# A minibinder against a Spo0A C-terminal domain-containing protein

The target is a Faecousia protein containing a C-terminal domain of the kind found in the sporulation initiation factor Spo0A. The sequence used here may be just one domain of it.

Target sequence: MITAESLFFAILGTTRAEITPSVLATEITAELLFDENLGFDDFRITKDVYPTVAKLLRRSSDSVSRSVERMTARLWRCGSPEQLRKITGQERLLPRPARETILYLAYYLRAERPISALRYGTDVPPNRDQRVMIASRSAPTET

The binder is a helical miniprotein of 71 residues.

Starting design: MSEEELDRRFEEFVDRFEEMESDYEGRRLAIRLAIAYLRIKSGNPEAYYEEFEKVKEEILERYRKALEASQ

Predicted starting complex, target first:
Amino acid sequence: MITAESLFFAILGTTRAEITPSVLATEITAELLFDENLGFDDFRITKDVYPTVAKLLRRSSDSVSRSVERMTARLWRCGSPEQLRKITGQERLLPRPARETILYLAYYLRAERPISALRYGTDVPPNRDQRVMIASRSAPTET
Amino acid sequence: MSEEELDRRFEEFVDRFEEMESDYEGRRLAIRLAIAYLRIKSGNPEAYYEEFEKVKEEILERYRKALEASQ
């Protein structure tokens, strides 16, 4: 079983200072996606995640948002390309906004494989048996 | 339980959150409790009140077992 901290450390190899808001955001998102079956299109990080992090840390939602935005930007700027490819499933890495980055991390945390079909909020999250996800992704490669 | 008592109990839990977050299972319970709390506050109490109480009791049981093991 992997932890959200281990994902951040695998990508950055840094101290845990200032990762806690992003770690909690990742864990909360995983809970919403997998245990409450929240759809990707319905996921709103500012409404569904940051208030919960803020309550747990006794910080404002704005403070949480800025911390998560800085940390996710740092993952893309400074993180291991190999770990980012493993976690996101992208062959060519393209930095993504905080919302999408947290979705990649949260999915990987629970599924232990990337969600390679994440595109601008159009993908259906896997339910716990994942059969819908597999069907939607298997089409594109026959030559 | 009144909303005022719910708020008080949740705030006492948050006071000790740092002590709980080192354990993965404890952290998931803390997250579930916080989600349930905010859902109750947003006006969906009946579905989430039961979840809040269930998770709260599970957290208390883990604390009781930890205290017994330390003796």

The site is mostly helical. Target L24, I28, L32 and L56 offer hydrophobic surface, with acidic E5, E27, E31, D35 and E36 to one side and basic K55 and R58 to the other. The binder meets it with helices 1 and 2.

Nothing here has been assayed: every structure and every effect on binding is a model's prediction. Each design is made from the best one so far, the working design, and compared with it.

## Helix 2 and the helix beyond it

The first substitution is I35N, on binder helix 2, where the isoleucine rests against target E31. The binder ends up with weaker predicted binding. The asparagine hydrogen-bonds to target T52, while binder E11 loses its hydrogen bond to the backbone of target R58. The new polar contact probably does not repay the loss of a greasy side chain.

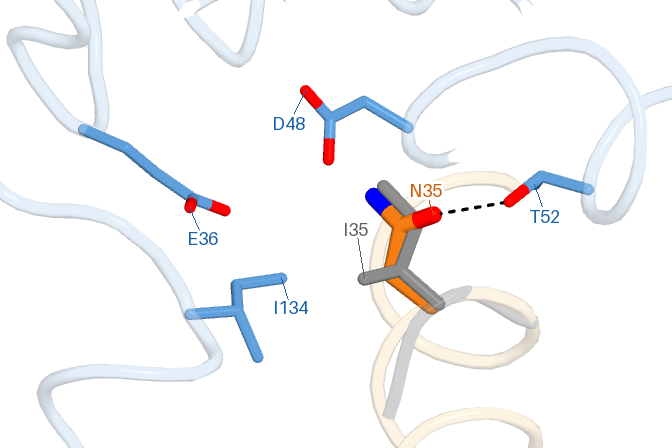
I35N near target E36, D48 and T52, with the old binder laid onto the new pose; the old side chain is gray, the new one orange and the target's residues blue. Dashes in these pictures mark polar contacts in a single prediction; the text follows the consensus of the predictions, so the two can differ.

L60E and R62V sit on binder helix 3, where neither original residue has a steady target contact. The modelled binder holds on about as tightly as the working design does, and the pair is not kept. The new residues also stay clear of the target. Elsewhere, binder I35 picks up target I28 and binder F17 loses target L24, with no evident net effect.

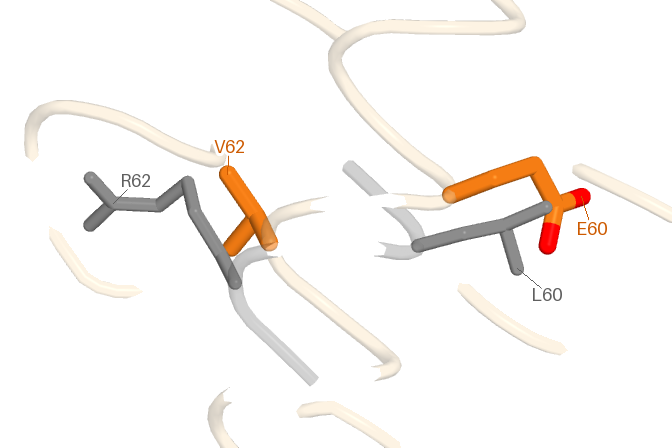
L60E and R62V, with no target residue close enough to be drawn.

R32F replaces a helix 2 arginine that lies along target E31. My read of the prediction is a probable loss in affinity. The phenylalanine only grazes target E36, and the whole pose shifts. A flexible, positive side chain likely suits this acidic surface better than a rigid ring.

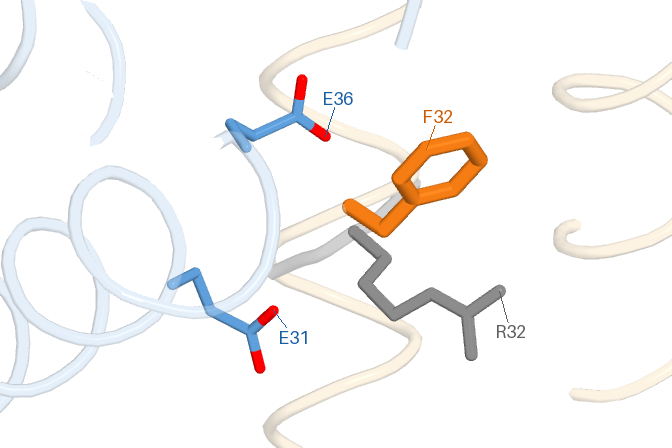
R32F with target E31 and E36.

Y24K and R27Q come together at the start of helix 2. Binder Y24 touches target M1, while R27 forms salt bridges with target E5 and E27 and leans on L24. The binder is predicted to bind worse. K24 takes up a bridge to E5, but Q27 has no steady partner, and binder E11 loses its backbone hydrogen bond. I suspect the missing arginine, though the pair cannot be separated.

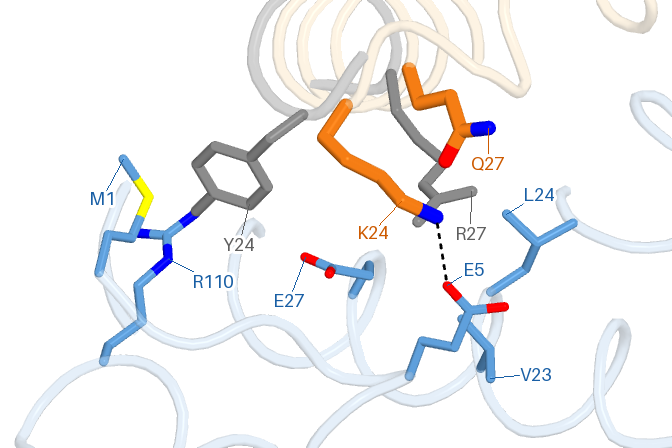
Y24K and R27Q with target M1, E5, L24 and E27.

I31V shortens a helix 2 residue nestled against target E27, I28 and E31. In the model, the binder now holds on more loosely than the working design. Valine touches the same residues, so the contacts alone do not explain the loss. With one carbon fewer, it may simply fill the space less snugly.

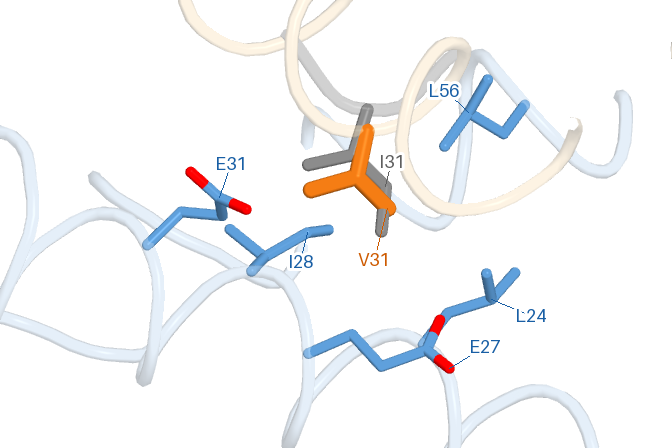
I31V among target L24, E27, I28, E31 and L56.

## Helix 1 and its neighbours

The next design combines E11Q and Y24N. Binder E11, on helix 1, makes both a salt bridge and a backbone hydrogen bond with target R58, and Y24 lies against target M1. The model points to a probable loss in affinity. Q11 only brushes target K55 and R58, and N24 hardly reaches M1. Binder R39 gains a bridge to target D48 and binder Y48 a hydrogen bond to target E36, but binder R32 and L38 slip off target E31 and K55. Losing the charge opposite R58 is a plausible cause, though it is not isolated.

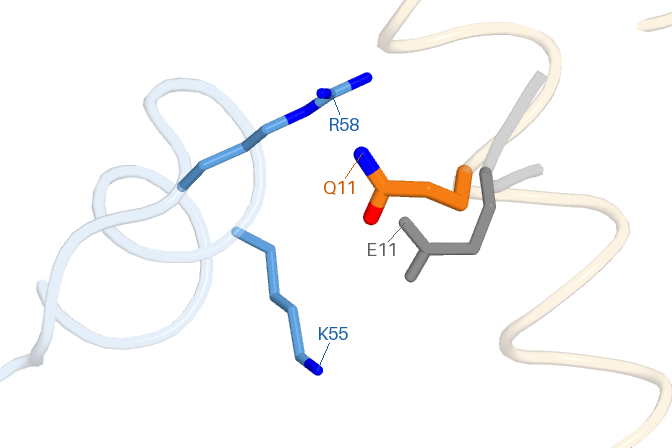
E11Q with target K55 and R58.

D15W, a turn further along helix 1, replaces the other salt-bridge partner of target R58. Predicted binding ends up about as good as before, and D15 stays. The tryptophan lies against R58, while binder E11 loses its backbone hydrogen bond. Aromatic rings often pair well with arginine, which may offset the lost polar contacts.

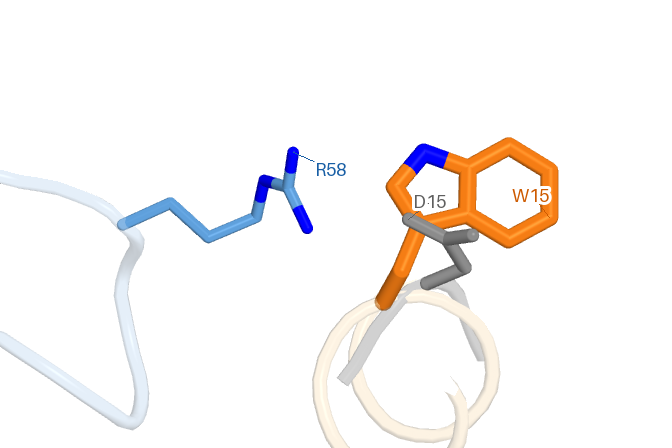
D15W with target R58.

F10H and R27Q alter both binding helices. Binder F10 rests on target K55, and R27 bridges target E5 and E27 beside L24. The predicted hold is far looser than the working design's. The model cannot place this binder with confidence, so there are no new contacts to read. Giving up a hydrophobic contact and an ionic anchor at once may be too much.

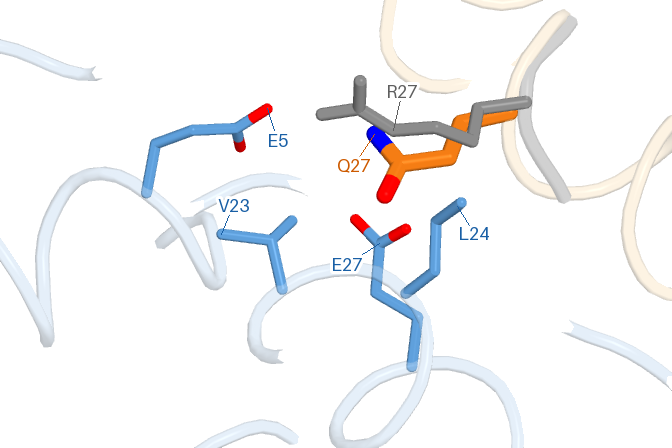
R27Q near target E5, V23, L24 and E27, with the variant laid onto the earlier design's pose.

Now take E21R and K56L. Binder E21, at the end of helix 1, just skims target T20, and binder K56, on helix 3, has no steady target contact. My read of the model is a large gain in affinity, and this becomes the working design. R21 lightly touches target T20 and L57, the new leucine stays off the target, and binder Y24 loses target M1. These contacts do not explain the gain. Less negative charge near an acidic site could help, as could a better-packed binder, but neither substitution can claim the credit.

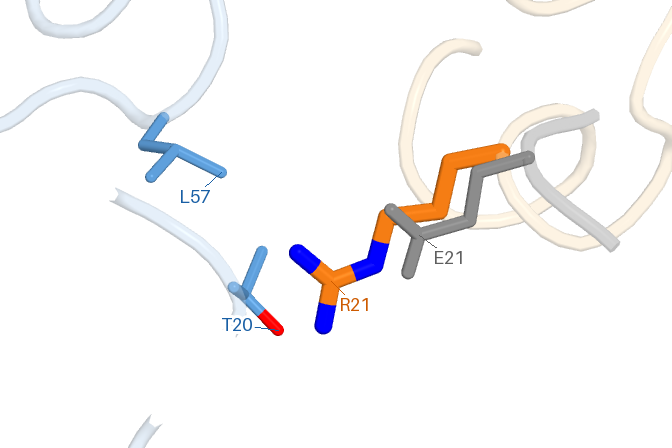
E21R with target T20 and L57.

F17R and A34L change residues that face the target's leucines. Binder F17, on helix 1, covers target L24 and L56, and A34, on helix 2, sits against that same L56. The binder is expected to bind far worse, and no reliable pose emerges. Arginine would put a charge on a hydrophobic patch, and leucine may not fit where alanine does. Either could be responsible.

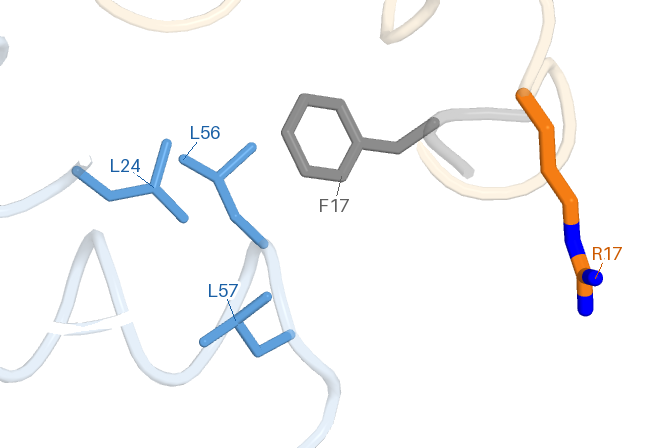
F17R with target L24, L56 and L57.

F10K and F17Y replace the helix 1 phenylalanines that lie on target K55 and on target L24 and L56, respectively. The modelled binder holds on far more loosely than the working design. K10 brings a like charge close to K55, Y17 scarcely meets the leucines, and binder L38 loses K55 too. Repulsion and poorer hydrophobic packing probably both contribute.

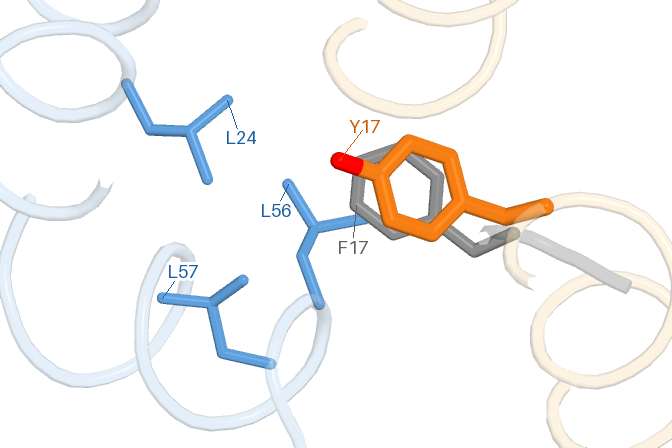
F17Y with target L24, L56 and L57.

F13M changes another helix 1 phenylalanine, which in the working design contacts target L56. The prediction here is a probable gain in affinity, and M13 is carried forward. Methionine touches the same leucine, so no new partner accounts for the improvement. Its flexible chain may settle against L56 more comfortably than the ring does.

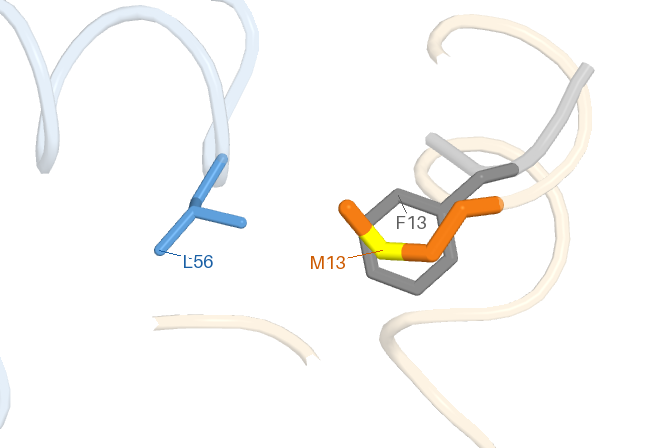
F13M with target L56.

## The acidic face and its margins

R27H and R28A remove adjacent arginines from helix 2. Binder R27 bridges target E5 and E27 and touches L24, while R28 bridges target E31 and D35, close to the like charge of target R110. Predicted binding ends up worse. H27 keeps L24 and hydrogen-bonds to E27, but A28 has no steady contact. Binder I35 replaces R32 against target E31, and binder Y48 hydrogen-bonds to target E36. These probably fall short of the lost salt bridges.

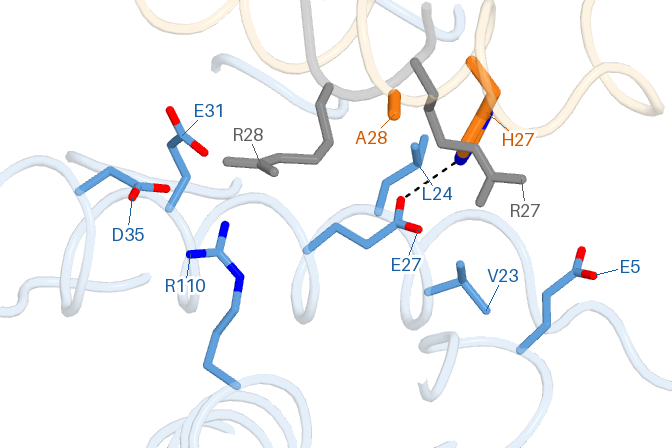
R27H and R28A with target E5, L24, E27, E31, D35 and R110.

R21H and Y48D follow. Binder R21 brushes target T20 and L57, and Y48, on helix 3, has no steady partner. The binder is predicted to hold on about as tightly as the working design, which stays unchanged. Neither new residue engages the target consistently. This suggests that the earlier gain does not depend on arginine specifically at position 21.

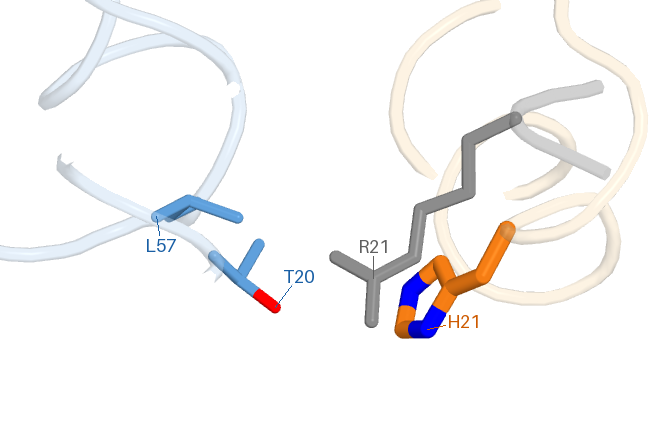
R21H with target T20 and L57.

F17W and I35M exchange hydrophobic residues on both helices. Binder F17 covers target L24 and L56, and I35 now lies against target I28 and L32. I read the prediction as no real difference, and neither is kept. W17 makes only glancing contact with L56, M35 retains L32, and binder R32 loses target E31. Staying hydrophobic may be why the pair is tolerated despite the thinner contact.

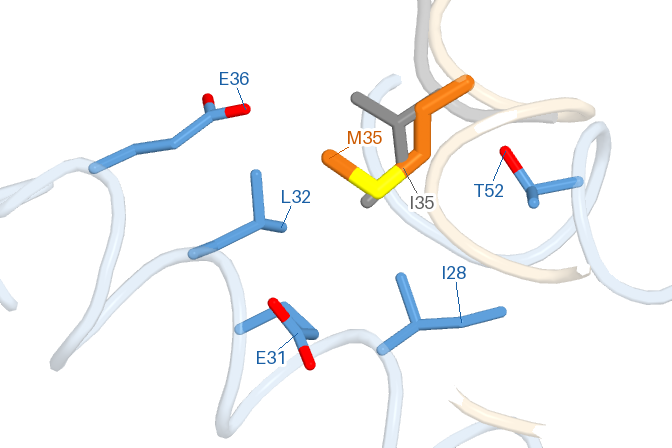
I35M with target I28, E31, L32, E36 and T52.

R28W and I35H are both on helix 2, replacing the salt bridges to target E31 and D35 and the packing against target I28 and L32. The binder ends up far worse in predicted binding. W28 lies across target E27 and E31, and H35 hydrogen-bonds to target E36. Binder R21 settles onto target T20, while R32 leaves E31. As with asparagine, a hydrogen bond at position 35 seems a poor trade for hydrophobic contact, though the lost arginine may matter as much.

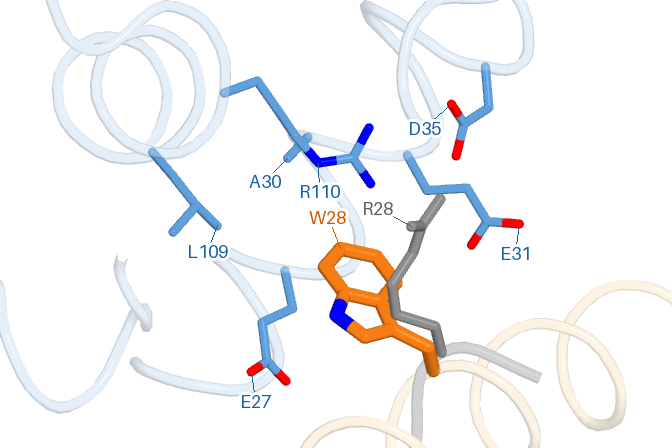
R28W with target E27, E31, D35 and R110.

Y24R comes with P45S. Binder Y24 at this stage touches target M1 and T3, while P45, in the loop after helix 2, has no steady target contact. The modelled binder holds on more tightly than the working design, and both are kept. R24 rests on T3, and S45 stays off the target. No new salt bridge explains the gain. Positive charge near target E5 and E27 may help, but lysine here did not rescue R27Q, and the loop substitution could contribute instead.

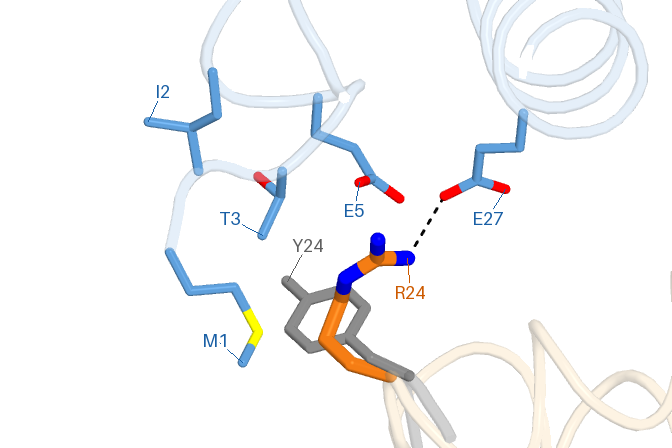
Y24R with target M1, I2, T3, E5 and E27.

## The whole interface

The best design overall carries F13M, E21R, Y24R, P45S and K56L.

Final design: MSEEELDRRFEEMVDRFEEMRSDREGRRLAIRLAIAYLRIKSGNSEAYYEEFEKVLEEILERYRKALEASQ

It is predicted to bind far better than the start, with a confidently modelled interface in which binder R21 now hydrogen-bonds to target T20.

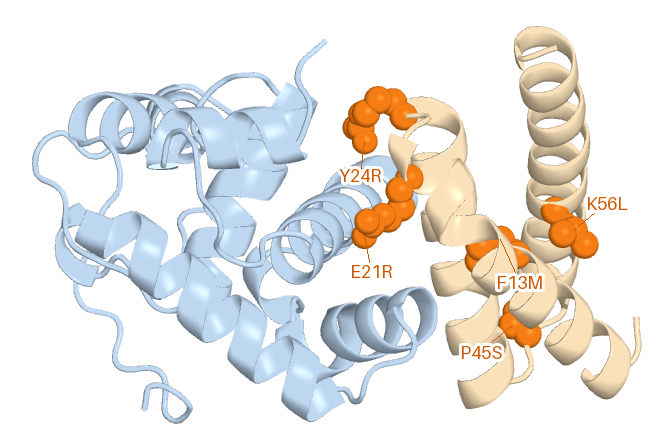
The final complex, with the target pale blue, the binder pale orange and the side chains that differ from the start shown as orange spheres.

## What this target wants

The predictions favor a hydrophobic centre. Binder M13, F17 and A34 gather around target L56, with F17 also reaching L24, while binder I31 and I35 cover target I28 and L32. Methionine is preferred to phenylalanine at 13, and isoleucine to valine at 31. Binder F10 and L38 lie against target K55, and V14 against R58.

Around that centre, the predictions favor complementary charge. Binder R27, R28, R32 and R39 face the target's acidic side, and binder E11 and D15 pair with target R58, although tryptophan is tolerated at 15. Binder R21, R24, S45 and L56 are worth keeping, but they arrive in pairs and their individual value is unknown.

The predictions argue against polar residues at binder position 35 and an aromatic ring at 32. On the evidence of paired substitutions, they also argue against more polar or charged residues at 10 and 17, and against giving up E11, R27 or R28.